Researcher: A phenylalanine on a target loop sits against the middle helix of an 82-residue, three-helix minibinder. The target is a polyketide cyclase from Actinomycetota.

Target sequence: MSPNDRNAHSASIEVAVPAERAFAFMADGMKQNHWALGSQDRKALGDNLFVGQSSFDGSDLYVKIDSYPDLLLVDYSIGETPESVSPAVEARIRRGSWLGRGDDVSVITLTLWRWPFADQDEWEMHYHLWKTEMHLIKGAIERGL

Starting binder: SEEELREEARKKFEEMVGSAKEARKALLVQVKILRERAQEIIVEIKEELKKDPNDEDLKDELEYYSDADLDLEIIIEKLEKM

The predicted pose of the binder on its target:
Amino acid sequence: MSPNDRNAHSASIEVAVPAERAFAFMADGMKQNHWALGSQDRKALGDNLFVGQSSFDGSDLYVKIDSYPDLLLVDYSIGETPESVSPAVEARIRRGSWLGRGDDVSVITLTLWRWPFADQDEWEMHYHLWKTEMHLIKGAIERGL
Amino acid sequence: SEEELREEARKKFEEMVGSAKEARKALLVQVKILRERAQEIIVEIKEELKKDPNDEDLKDELEYYSDADLDLEIIIEKLEKM
Repeated sequence: MSPNDRNAHSASIEVAVPAERAFAFMADGMKQNHWALGSQDRKALGDNLFVGQSSFDGSDLYVKIDSYPDLLLVDYSIGETPESVSPAVEARIRRGSWLGRGDDVSVITLTLWRWPFADQDEWEMHYHLWKTEMHLIKGAIERGL
Repeated sequence: SEEELREEARKKFEEMVGSAKEARKALLVQVKILRERAQEIIVEIKEELKKDPNDEDLKDELEYYSDADLDLEIIIEKLEKM
């Protein structure tokens, strides 16, 4: 995937855990404190809603999480207020056995859709942040965090 | 340890919350700490590879952390321009 894809940043990693454990990690919004670089200090507000502080301006950034265990899919809706979140991110997990590798591994693909009128320099920086976050996700999962 | 360094970086970010300039400065500190840790890990992997040059797991780990180091370098450069 090119760092200049105008529609999305998407990356995948292999993690040395079964798909159900990778899914549980990604579906738990508090686990984002181990890996998310775009916001910090995430706190749970109930109803799968979380708030953190934007790494870019310090303002509140809200995340609502909808998870689908039968699909191994997690949707993240993001916004500046709890009333204005909209779909922006998804994580899709595939079993290692689907890939011929056995069920003690799995693959996570994480996609960020480009927000309207995004600054091109910020969009390009977010590609590298996204890649770094995938490294942090892998490390956190494999350490049992 | 890496976990102790990440926790320290997180706390420093919390202390600096309040303005966009301060928030970006805290992120820069955080990513610099992550890069230093990645570089330390790369050195460790290279030393282990001297002992076992054909270890495919170590080669994969080296590529993994080298990619992380490159991404972190690019982030740092972009943040310093802001």

Modeller: That is the target's F56. Every structure and binding outcome here is computed, not measured.

Researcher: Predict the consequence of the binder swaps R6M+E14R+V17G+K78W for target engagement.

Modeller: Probably stronger engagement, so this becomes the incumbent, the design to beat. On helix 1, R14 replaces repulsion from target D41 with a salt bridge, while M6 trades backbone hydrogen bonds for contact with target L37. On helix 3, W78 gives up a salt bridge to target E124 but spans F56, E122 and M125. Loop residue 17 stays clear. Charge matching and burial may both help, but no swap is isolated.

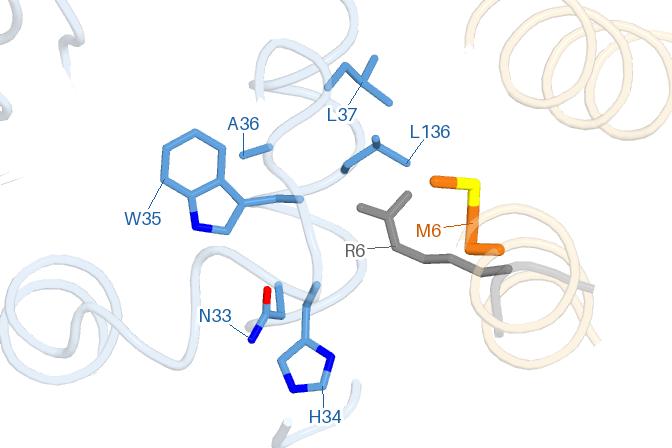
R6M near target N33, H34 and L37, with the old side chain gray, the new one orange and target residues blue. Here and below, any dashes link polar atoms that lie close in one sampled model; only those that persist from model to model count as bonds in the text.

Researcher: How does E2S+L27Q fare against the incumbent?

Modeller: It is predicted to fare worse. S2 gains a hydrogen bond to target R143, and Q27 one to the target's L37 backbone. Helix 2's leucine lay against target L37, S55 and F56, so losing its hydrophobic surface may outweigh both.

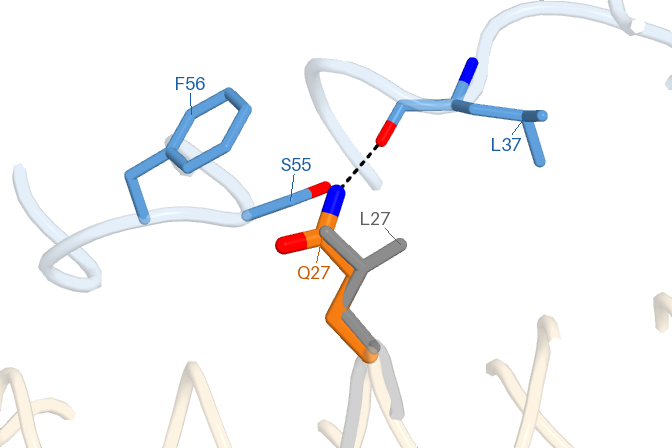
L27Q with target L37, S55 and F56.

Researcher: I need a binder at least as good as the incumbent. Does A20N+D71H+I75Q+W78L clear that bar?

Modeller: No, it is predicted to fall far short, with no reliable placement. Previously A20 touched target D57, D71 bonded to target H128 and K131, and I75 and W78 covered target M125. Which change matters is unresolved.

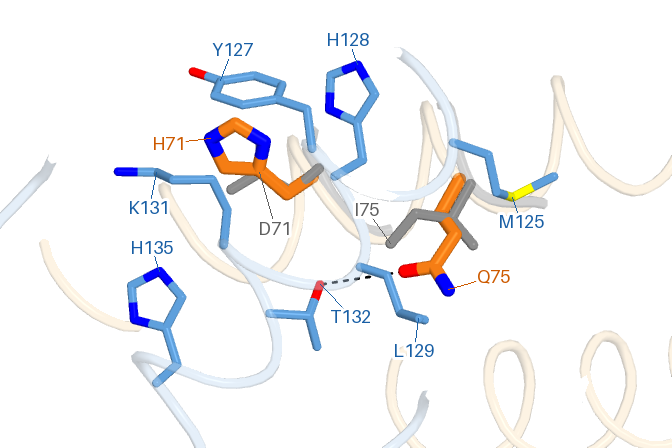
D71H and I75Q near target M125, H128, L129 and K131.

Researcher: How would A68V change the interaction?

Modeller: It should strengthen it, and the swap is kept. Both residues rest against target H135 from helix 3, and the larger valine plausibly fills that space better. Nearby contacts shift too.

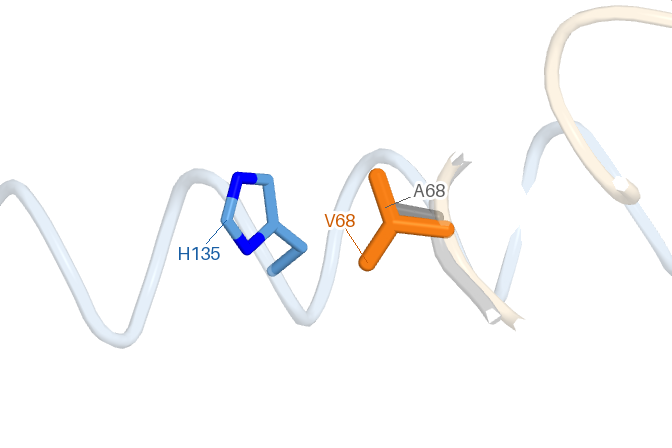
A68V with target H135.

Researcher: Does A23K+I74V reduce binding?

Modeller: No, predicted binding increases, and both join the incumbent. Helix 2's K23 keeps alanine's contact with target S55 and extends to G58, while V74 still touches target H128. Binder R10 also trades its bond to target H34 for bonds to A36 and Q40. Longer reach may help, though neither swap is tested alone.

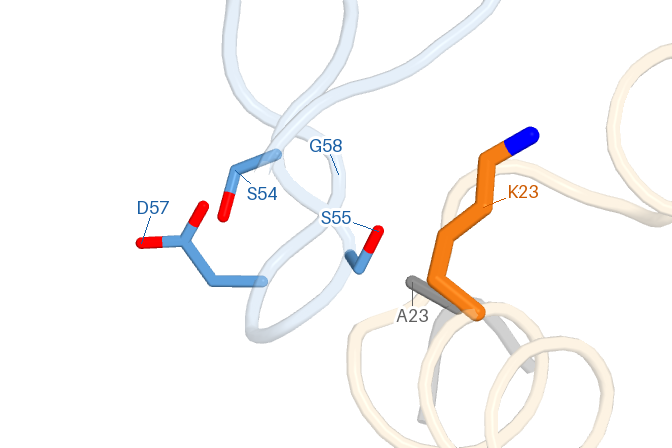
A23K with target S54, S55, D57 and G58.

Researcher: Claim: K81R and the incumbent bind about equally. True or false?

Modeller: True, as modelled, so the incumbent stays. Lysine had no lasting contact, and arginine forms a salt bridge with target D121. At the end of helix 3, water probably competes for both charges.

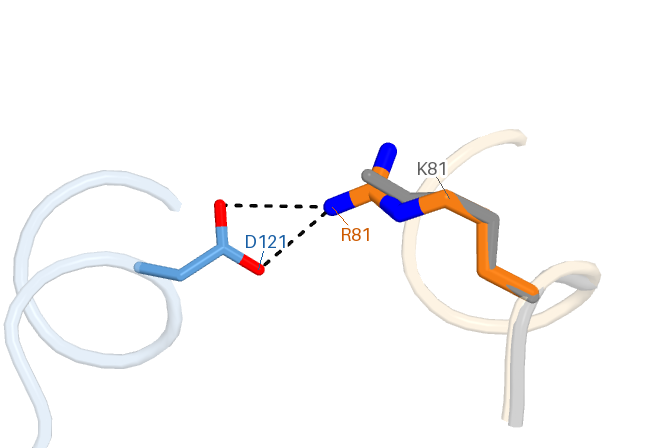
K81R with target D121.

Researcher: What do you predict for R10W?

Modeller: Probably much weaker engagement. From helix 1, arginine hydrogen-bonded to target Q40 and the backbone of N33 and A36. Tryptophan holds no lasting contact, and neighbouring F13 and R14 lose contacts too. A rigid ring apparently cannot replace a long, flexible hydrogen-bond donor.

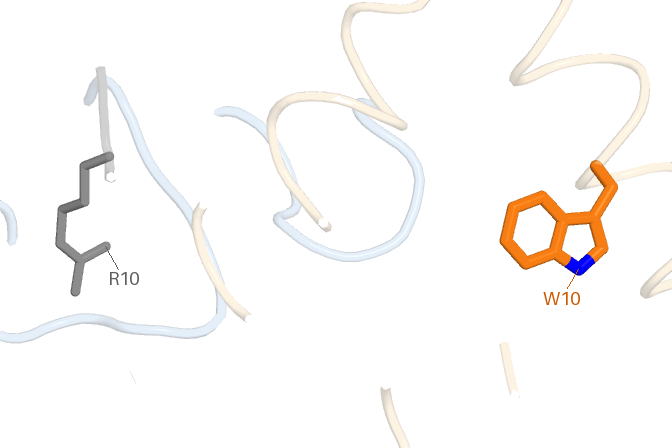
R10W, with the old binder laid onto the new pose and no target residue close enough to draw.

Researcher: And how does R14M+R24H+L34M+D71N compare?

Modeller: It fares worse in the prediction. N71 keeps its hydrogen bond to target H128 but loses the K131 salt bridge, and H24 loses a backbone bond to target S55. M14 still touches target D41, and M34 adds target L37 and T132. The lost polar pairings may be the cost.

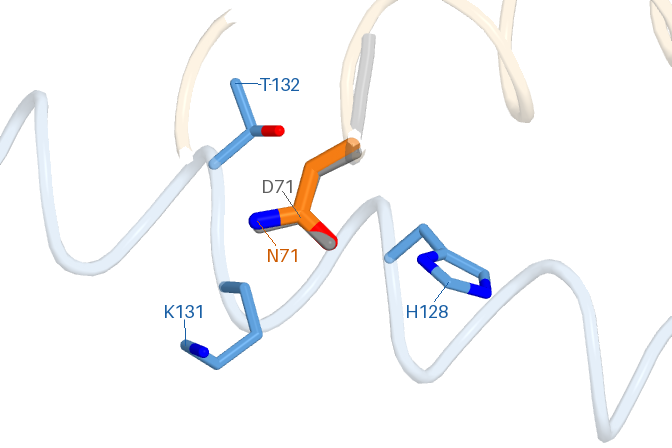
D71N with target H128, K131 and T132.

Researcher: Is E3A+F13H+R24L+L27Q at least as good as the incumbent?

Modeller: No, it is expected to fall far short, and no dependable pose emerges. The swaps remove E3's salt bridge to target R143 and alter F13, R24 and L27, which all meet target S55. L27Q features in another setback, though again not alone.

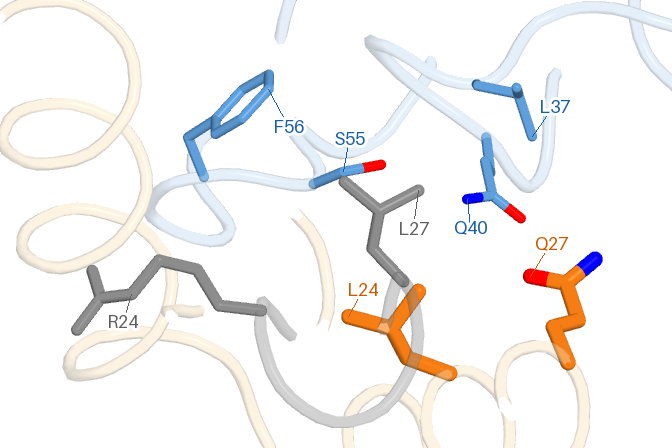
L27Q and R24L laid onto the earlier pose, near target L37, Q40, S55 and F56.

Researcher: What would R10Q+Q30T+Y64D+L72A do to the interaction?

Modeller: It would likely weaken it. Q10 keeps only the bond to the target's N33 backbone, and T30 loses the bond to target Q40. D64 still bonds to target H135 but lacks tyrosine's contact with I13, while A72 leaves target T132. Each side chain is shorter, so lost reach is a reasonable explanation.

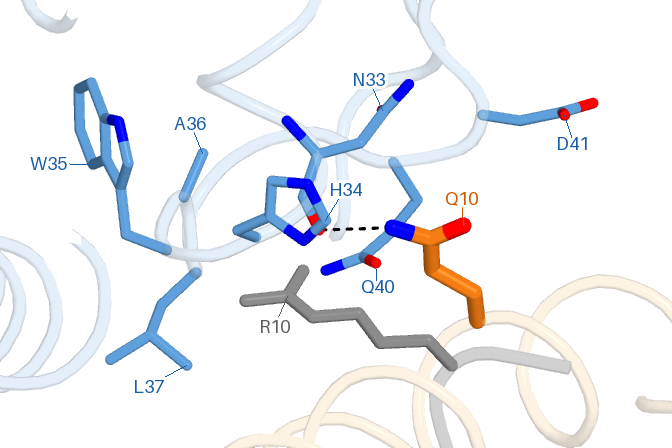
R10Q with target N33, A36 and Q40.

Researcher: Does I75N reduce binding?

Modeller: Yes, predicted binding drops sharply. Isoleucine nestled among target M125, H128 and L129. Asparagine hydrogen-bonds to the target's T132 and L129 backbone but leaves M125 and H128. Those bonds apparently cannot repay putting an amide into a largely hydrophobic patch.

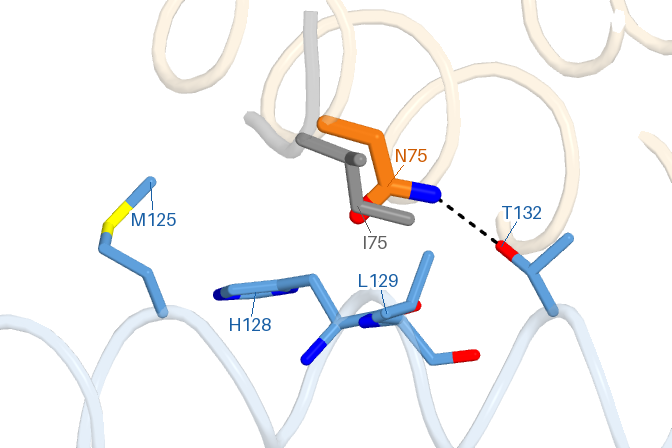
I75N with target M125, H128, L129 and T132.

Researcher: True or false: R10L+A20W+Y64T+I75F binds about as well as the incumbent?

Modeller: False; it is predicted to bind far worse, with no trustworthy pose. Leucine cannot make R10's hydrogen bonds, and threonine lacks the ring Y64 laid on target H135. The new rings might crowd target D57 and the L129 patch, but the causes cannot be separated.

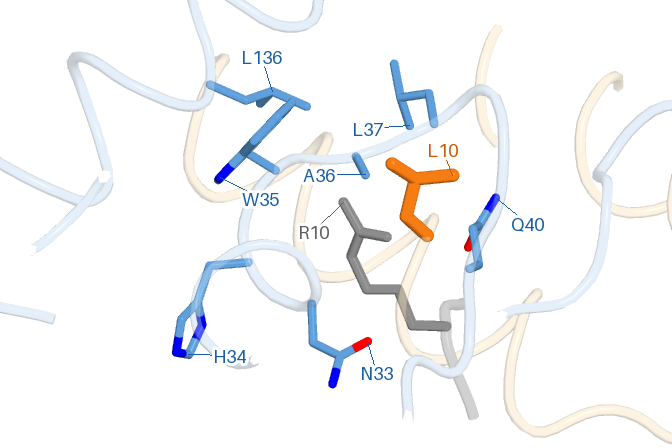
R10L laid onto the earlier pose, near target N33, A36 and Q40.

Researcher: Predict the effect of E3D+M82Q.

Modeller: Probably no change in engagement, so neither is kept. The shorter D3 retains the salt bridge to target R143, suggesting either acid serves. Terminal residue 82 has no lasting contact either way.

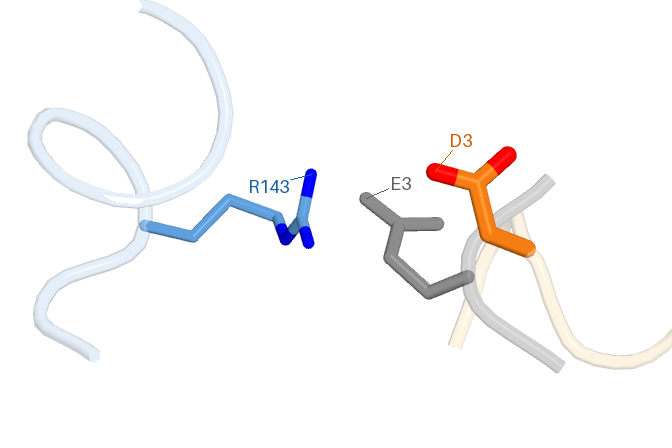
E3D with target R143.

Researcher: Briefly, how does E2M+Q30F fare?

Modeller: Far worse, as modelled. Helix 2's F30 exchanges a hydrogen bond to target Q40 for contact with L37, and binder E3 and K23 lose contacts. Residue 2 only grazed the target, so position 30 is the likelier cause.

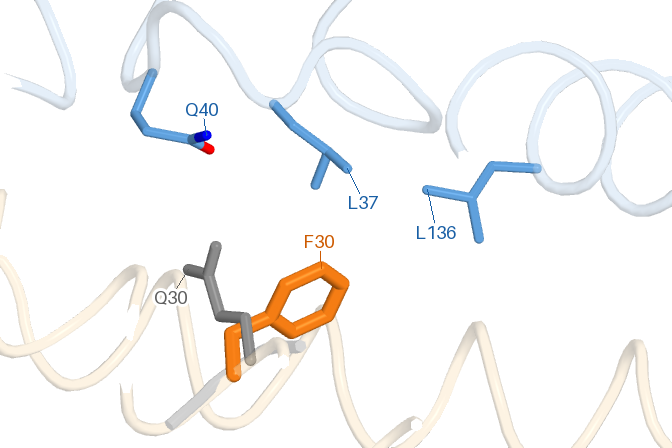
Q30F with target L37, Q40 and L136.

Researcher: Does I75V at least match the incumbent?

Modeller: Yes, it is predicted to match it, without displacing it. Valine keeps the contacts with target M125, H128 and L129, suggesting a slightly smaller branched hydrocarbon suffices.

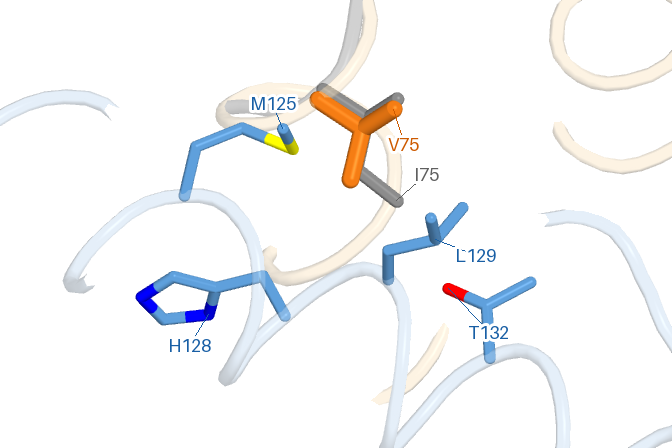
I75V with target M125, H128, L129 and T132.

Researcher: How would D57A+I75V change the interaction?

Modeller: It likely wouldn't, and the incumbent stays. The binder's own residue 57, on helix 3, has no lasting target contact before or after, and V75 again covers the same patch.

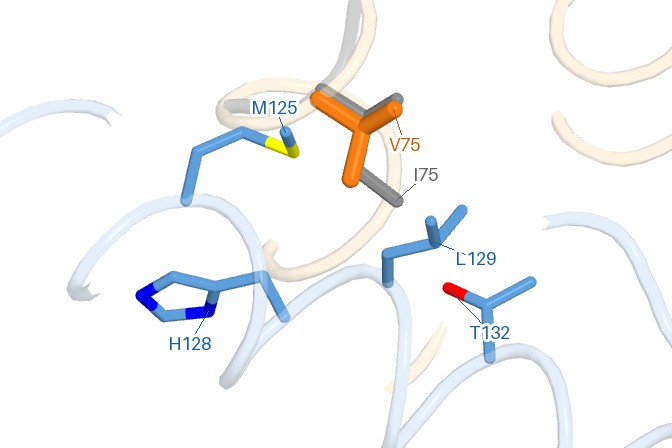
I75V, in the D57A+I75V variant, with target M125, H128, L129 and T132.

Researcher: Which design comes out best, and what does this target want?

Modeller: The one carrying R6M+E14R+V17G+A23K+A68V+I74V+K78W, with far better predicted binding than the start and a confidently modelled interface.

Final binder: SEEELMEEARKKFREMGGSAKEKRKALLVQVKILRERAQEIIVEIKEELKKDPNDEDLKDELEYYSDVDLDLEVIIEWLEKM

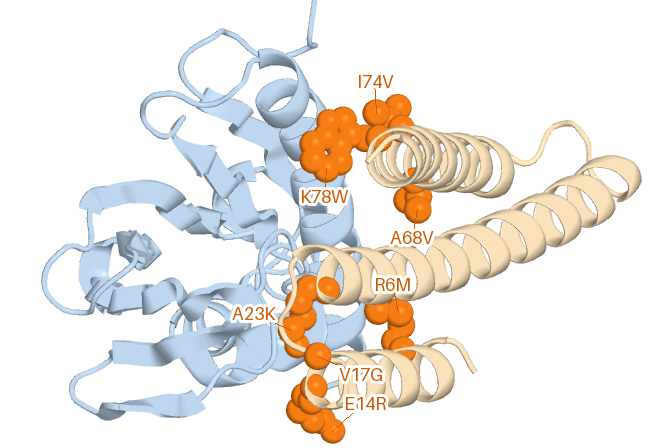
The final complex, with the target pale blue, the binder pale orange and side chains changed from the start as orange spheres.

Modeller: On binder helix 3, the predictions favor branched hydrophobic residues: valine at 68 against target H135, and isoleucine or valine at 75 against target M125, H128 and L129. On helix 1, they favor arginine at 10, bonding to target Q40 and nearby backbone.

With less certainty, because these changed in groups, they favor tryptophan at 78 and leucine at 27 around target F56, with F13, K23 and R24 along the same target loop. The same goes for glutamine at 30 facing target Q40, tyrosine at 64 on target H135, acids at 3 and 71 facing target R143 and K131, and no acid at 14 beside target D41.

They argue against a polar residue at 75 and bulky rings at 10 and probably 30. An extra salt bridge at the rim brings no predicted gain, and new hydrogen bonds seem a poor trade for hydrophobic contact.